Student: I have a nanobody and its target, the medium/long-chain acyl-CoA thioesterase YigI from Alphaproteobacteria.

Target: MSLVKHEKLSPFVEFLGVEIVHQGDDRVATLLPPQTVLQNRKGDIHGGVLATLLDTTLGMAARGGMEEQAASSTLSLTVNYLSPARGELLCNARCVRRGRSIRFVEGQVTDNRGEVVATAIATFKVFATNNKSADRPRSGLVE

Starting nanobody: QVQLVESGGGLVQPGRSLRLSCAASGYTLSIYLVAWYRQAPGKQRELVASIMPRGTTYYADSVKGRFTISRDNGKNTVYLQMNSLKPEDTAVYYCNVRGQDYWGQGTQVTVSS

How does it sit?

Tutor: Every structure and outcome here is computed, not measured. Numbering runs sequentially along each chain, without an antibody scheme.

The nanobody covers target strands and neighboring loops. In CDR1, Ile31 and Tyr32 meet the target's Arg27 and Asn92, while Leu33 rests against its Asn112 and Gly114. In CDR2, Met52 and Pro53 lie on target Leu90, Arg54 forms a salt bridge with target Glu19, and Tyr58 leans on target Asn112 and Arg113. In CDR3, Arg98 reaches target Gln108 and Gly114.

Student: What would you expect from Tyr32Ser+Gln100Asp in the nanobody?

Tutor: Expect stronger binding, probably. Ser32 gives up tyrosine's hydrogen bond to target Arg27, but Asp100 forms a salt bridge with that arginine, where glutamine had no lasting contact. The backbone of binder Gly99 also gains a hydrogen bond to target Gln108. Charge pairing is a plausible reason, though the replacements come together. This becomes the best design so far.

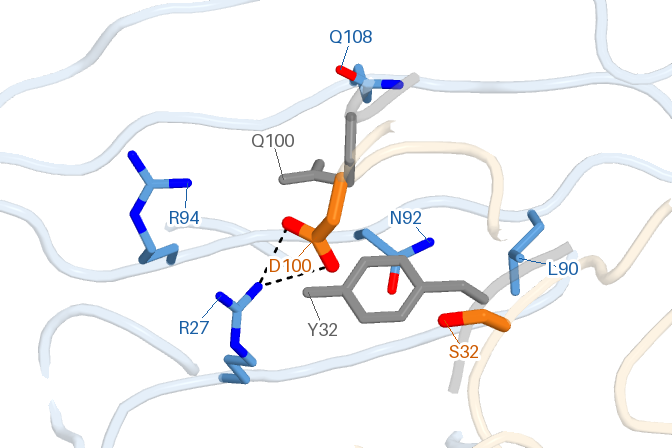
Tyr32Ser+Gln100Asp near target Arg27, Asn92 and Gln108, with old side chains gray, new ones orange and target residues blue. The close-ups each come from a single predicted structure, whose polar contacts are dashed; a bond that most other predictions lack is treated as absent in the text.

Student: What's the likely effect of Ser32Phe on that design?

Tutor: Likely no real change in binding. Serine only grazes target Leu90 and Asn92, whereas phenylalanine lies against Arg27 and Asn92. A ring apparently fits here without adding much, so Ser32 stays.

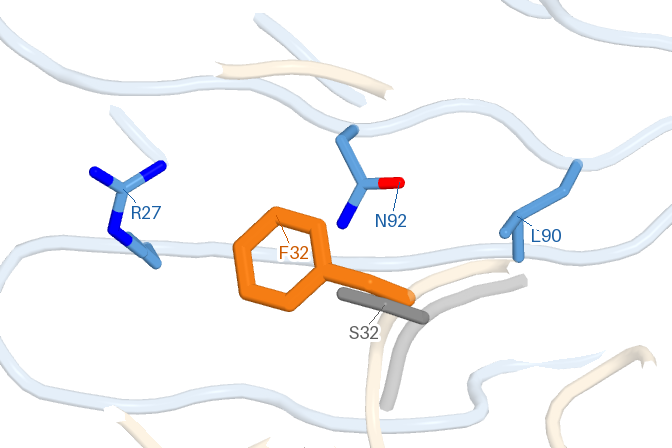
Ser32Phe with target Arg27, Leu90 and Asn92.

Student: Compared with the best design so far, does Tyr58Asn improve binding?

Tutor: No, predicted binding is on a par. The shorter asparagine hardly reaches target Asn112 and Arg113, and binder Leu47 also leaves Arg113, while binder Tyr27 gains contact with target Arg27. The ring at 58 seems dispensable, but the variant is not kept.

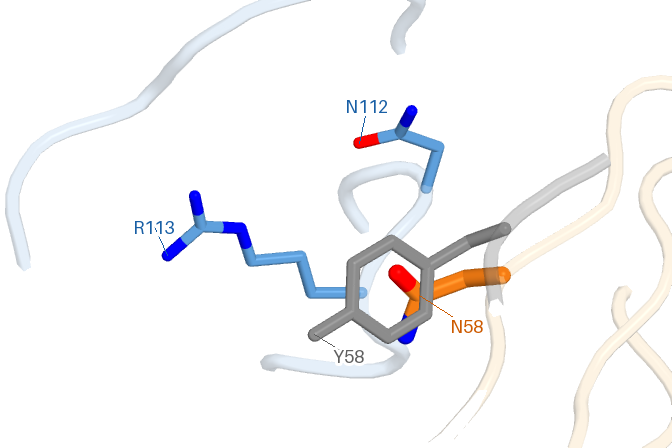
Tyr58Asn with target Asn112 and Arg113.

Student: Briefly: Arg98Thr and binding?

Tutor: No appreciable effect is predicted. Threonine loses arginine's hydrogen bond to the backbone of target Gly114, but still touches that residue and adds Thr110. The bond appears unnecessary. Arg98 remains for now.

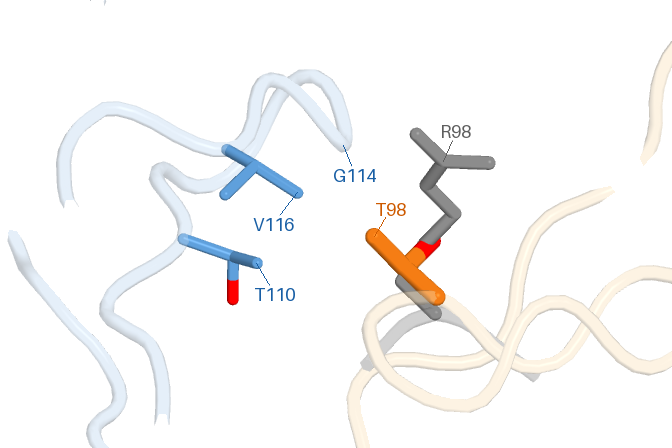
Arg98Thr with target Thr110, Gly114 and Val116.

Student: Is the nanobody a worse binder after Ile31Val?

Tutor: No, it is predicted to bind about the same. Both side chains nestle against target Val21 and His22, so a branched hydrophobic residue one carbon smaller seems to do the same job. We keep Ile31.

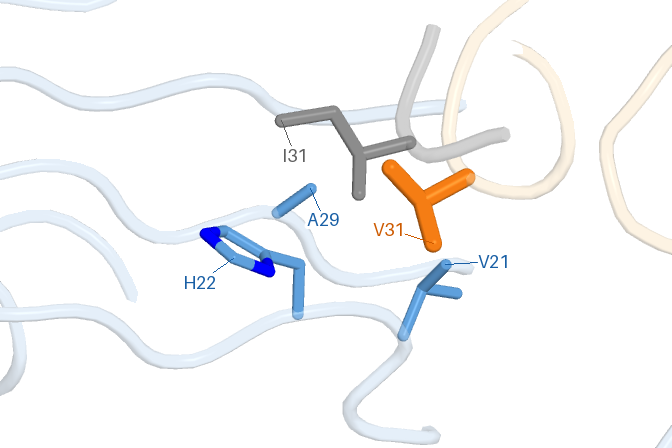
Ile31Val with target Val21, His22 and Ala29.

Student: After Met52Asn+Thr57His, does binding go down?

Tutor: Yes, it goes down in the prediction. Methionine spreads over target Glu88, Leu89, Leu90 and Asn112; asparagine hydrogen-bonds to Glu88 and Asn112 but leaves the leucines. His57 makes no stable contact, where threonine brushed target Asn112, and binder Arg54 loses its bond to the target's Ile20 backbone. Lost hydrophobic contact may be responsible, though His57 could contribute. Neither is kept.

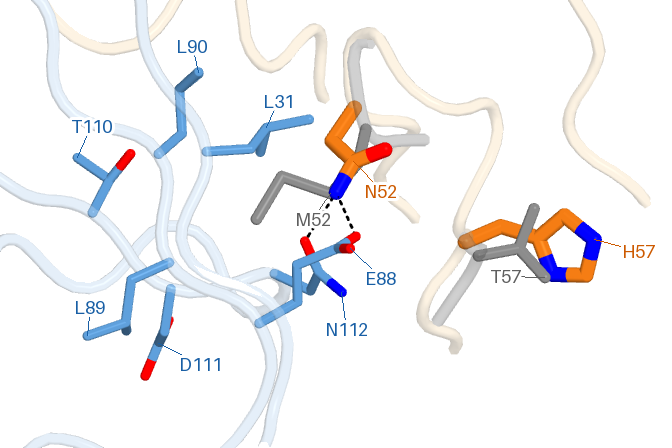
Met52Asn+Thr57His near target Glu88, Leu89, Leu90 and Asn112.

Student: What would you expect from Ser50Leu+Gly99Asn?

Tutor: Expect roughly unchanged binding. Leu50 trades serine's hydrogen bond to the target's Asn112 backbone for contact with Arg113. Asn99 bonds to target Asn92, replacing glycine's backbone bond to Gln108. Binder Leu33 also shifts toward target Leu90 and Thr110. Gains and losses may cancel, and the pair is set aside.

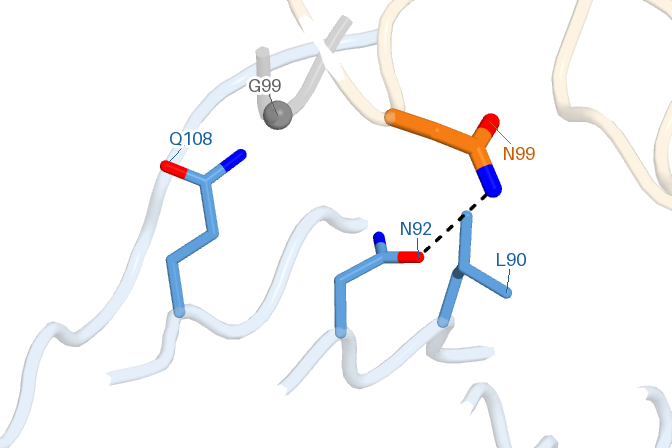
Gly99Asn with target Leu90, Asn92 and Gln108.

Student: What's the likely effect of Arg98Gly?

Tutor: Likely a gain in binding. Arginine's contacts with target Gly114 disappear, glycine only skims Thr110, and binder Gly99 loses its bond to target Gln108. These losses don't explain the gain. Since threonine made no difference, perhaps glycine's backbone freedom lets CDR3 settle more comfortably. Gly98 joins the best design so far.

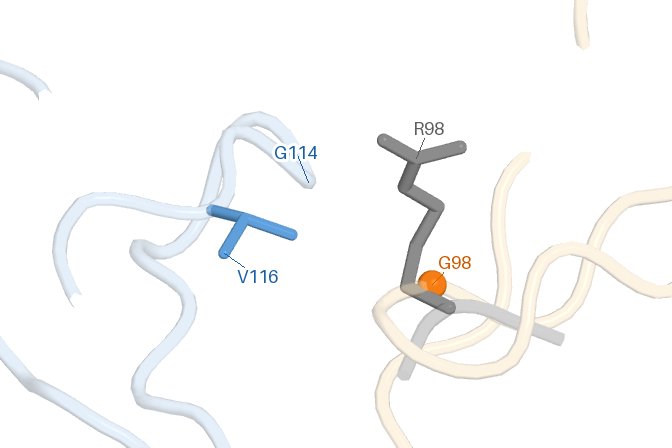
Arg98Gly with target Gly114 and Val116.

Student: Does Leu33Val improve on that design?

Tutor: Yes, predicted binding improves. Leucine touches target Asn112 and Gly114; valine keeps Gly114 and meets Leu90 instead, while binder Met52 draws away from target Leu89 and Leu90. The compact branched side chain may fit better against this hydrophobic spot. Val33 is carried forward.

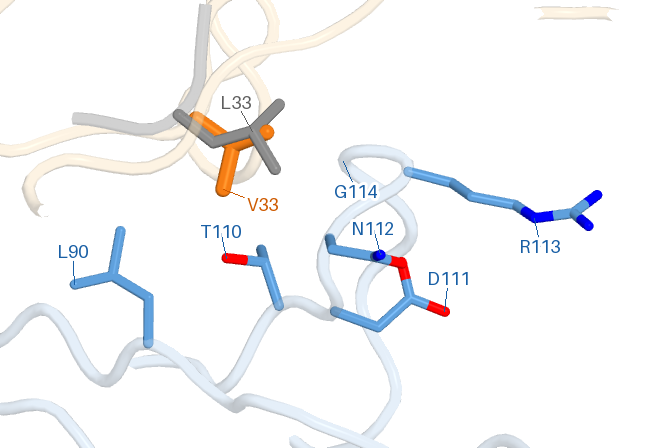
Leu33Val with target Leu90, Asn112 and Gly114.

Student: Briefly: Tyr58Arg and binding?

Tutor: It is predicted to impair it. Like tyrosine, arginine lies along target Arg113, and it adds a hydrogen bond to Asn112, but it brings positive charges close together. Because neutral asparagine was tolerated, repulsion is a likelier cause than losing the ring. Tyr58 stays.

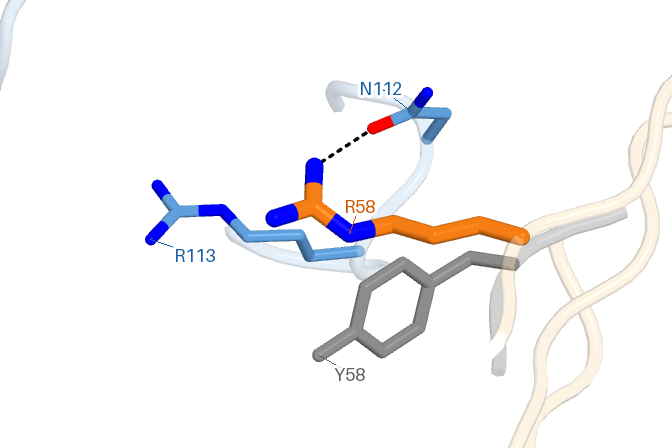
Tyr58Arg with target Asn112 and Arg113.

Student: Is it a worse binder after Gly99Gln?

Tutor: Yes, it is predicted to bind worse. Glycine sits lightly near target Gln108, whereas glutamine presses against Asn92 and Gln108, with a backbone hydrogen bond to the latter. However, binder Asp100 loses its own bond to Gln108, and binder Ile31 leaves target Arg27. Asparagine was tolerated in an earlier pair, so the longer glutamine may be displacing its neighbors. We keep Gly99.

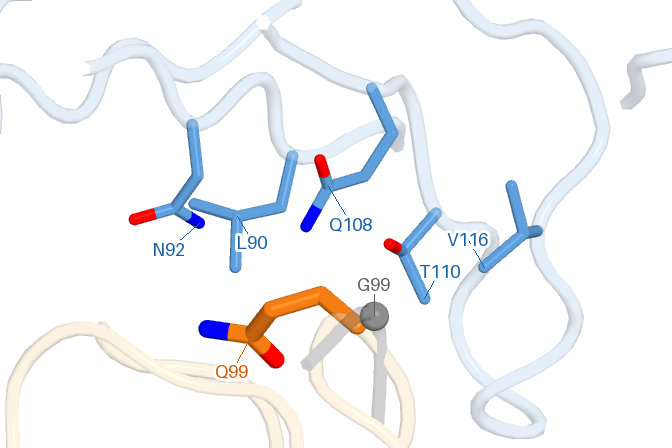
Gly99Gln with target Asn92, Gln108 and Thr110.

Student: After Ser30Ile, does binding go down?

Tutor: No, the prediction has it going up instead. Serine scarcely reaches target Val21, while isoleucine settles on Val21 and His22. Next door, binder Ile31 gains contact with target Ala29 and Asn92. The added hydrophobic surface probably covers this strand better and helps seat CDR1. This is now the best design so far.

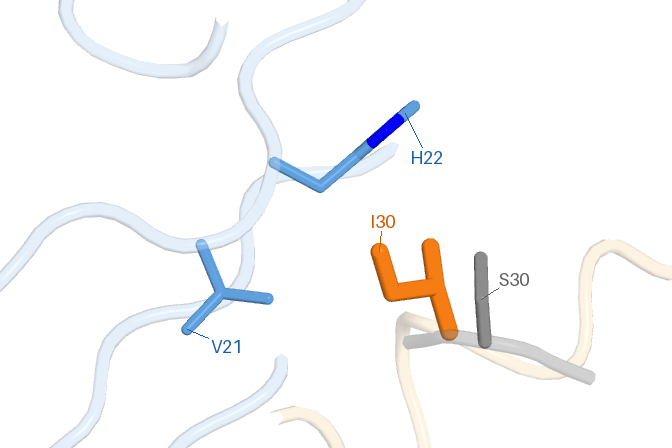
Ser30Ile with target Val21 and His22.

Student: What would you expect from Met52Arg?

Tutor: Expect much weaker binding, likely. Methionine lies across target Glu88, Leu89, Leu90 and Asn112, but with arginine no reliable bound arrangement emerges, so there are no new contacts to read. Together with the asparagine variant, this suggests the site prefers a nonpolar side chain, despite the acidic Glu88. Met52 stays.

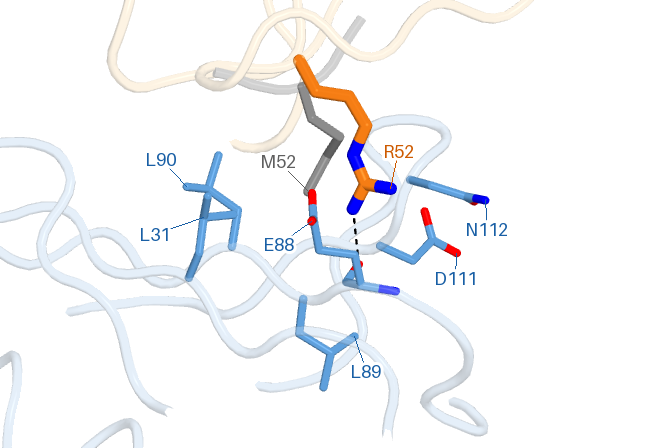
Met52Arg with target Glu88, Leu89, Leu90 and Asn112.

Student: What's the likely effect of Arg54Thr?

Tutor: Likely a loss in binding. Threonine still touches target Leu31 and finds a hydrogen bond to Glu88, but forfeits the salt bridge with Glu19 and the bond to the Ile20 backbone. Binder Ile31 loses contacts too. Arginine's reach and charge appear to anchor this edge, so it remains.

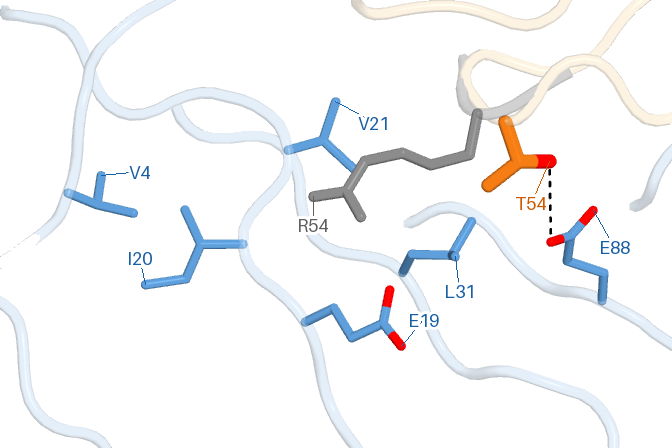
Arg54Thr with target Glu19, Ile20, Leu31 and Glu88.

Student: Does Ile31Lys improve on the best design so far?

Tutor: No, predicted binding declines sharply. Isoleucine fits among target His22, Arg27, Ala29 and Asn92, with a backbone hydrogen bond to Asn92. Lysine retains only His22, and binder Asp100 loses its bond to target Gln108. A site that accepts isoleucine or valine probably suits a positive charge poorly, especially beside target Arg27. We keep Ile31.

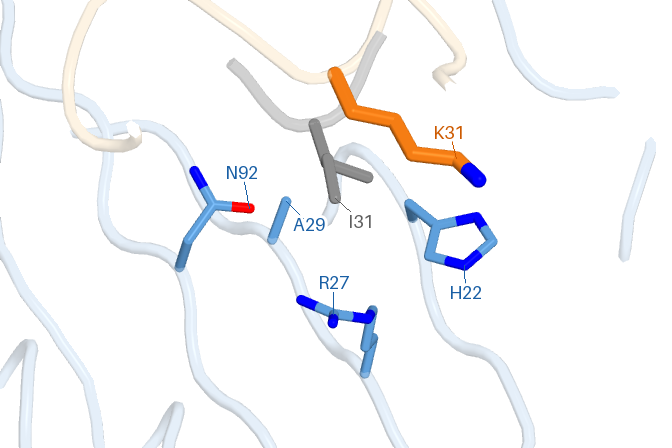
Ile31Lys with target His22, Arg27, Ala29 and Asn92.

Student: Briefly: Ser50Asn+Pro53Gly and binding?

Tutor: The pair is predicted to impair it severely. Asn50 preserves serine's bond to the target's Asn112 backbone, but Gly53 largely loses proline's contact with target Val21 and Leu90. Binder Val33 also leaves Leu90, and binder Leu47 and Tyr58 leave target Arg113. Removing proline's ring could cost both packing and loop stiffness, though neither replacement is tried alone. Both are dropped.

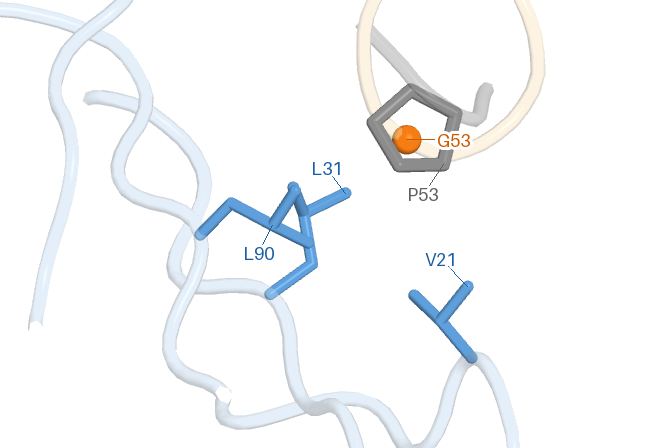
Pro53Gly with target Val21, Leu31 and Leu90.

Student: Is it a worse binder after Val33Ala?

Tutor: Yes, it is expected to bind worse. Valine rests on target Leu90 and Gly114, which alanine only brushes, and binder Ile31 loses its packing against target Asn92. With leucine also less favorable, this space seems to suit an intermediate size. Val33 stays.

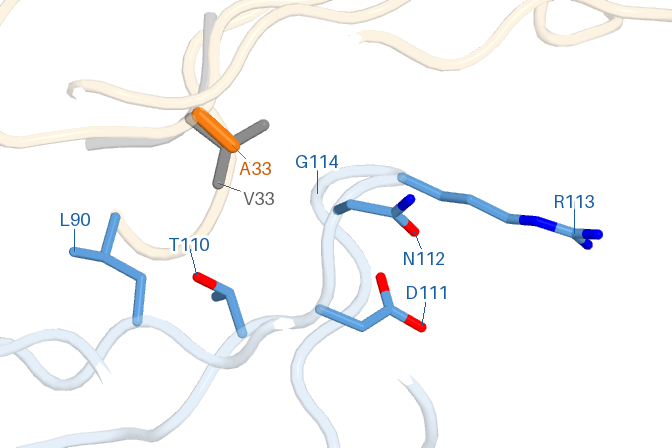
Val33Ala with target Leu90, Asp111 and Gly114.

Student: Which design comes out best overall?

Tutor: The one carrying Ser30Ile+Tyr32Ser+Leu33Val+Arg98Gly+Gln100Asp. It is predicted to bind far better than the starting nanobody, with a confidently modelled interface.

Final nanobody: QVQLVESGGGLVQPGRSLRLSCAASGYTLIISVVAWYRQAPGKQRELVASIMPRGTTYYADSVKGRFTISRDNGKNTVYLQMNSLKPEDTAVYYCNVGGDDYWGQGTQVTVSS

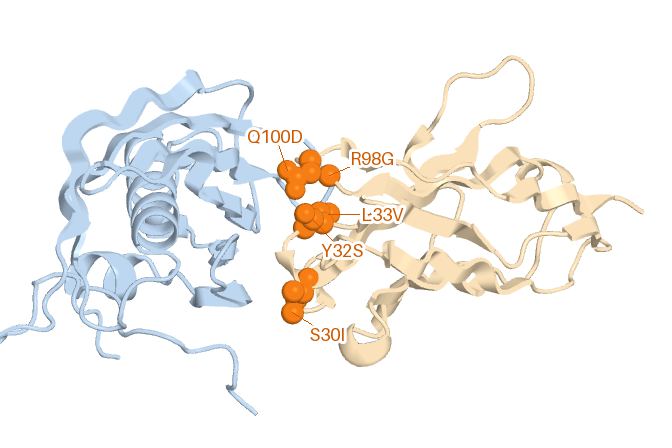
The whole final complex, with the target pale blue, the binder pale orange and side chains that differ from the start as orange spheres.

Student: So what does this target want from a binder?

Tutor: The predictions favor well-fitted hydrophobic side chains over its strands: isoleucine at binder position 30 against target Val21 and His22, isoleucine or valine at 31, and valine at 33 against target Leu90. They also favor keeping binder Met52 and Pro53 over that leucine.

Around these, they favor complementary charges, with binder Arg54 facing target Glu19 and, less certainly because it arrived in a pair, binder Asp100 facing target Arg27. Glycine suits binder positions 98 and 99, while 32 and 58 can do without a ring.

They disfavor positive charges at binder positions 31, 52 and 58, glutamine at 99, and shrinking 33 to alanine or 54 to threonine. Extra hydrogen bonds alone are a poor guide, since several variants gain one and are still predicted to bind worse.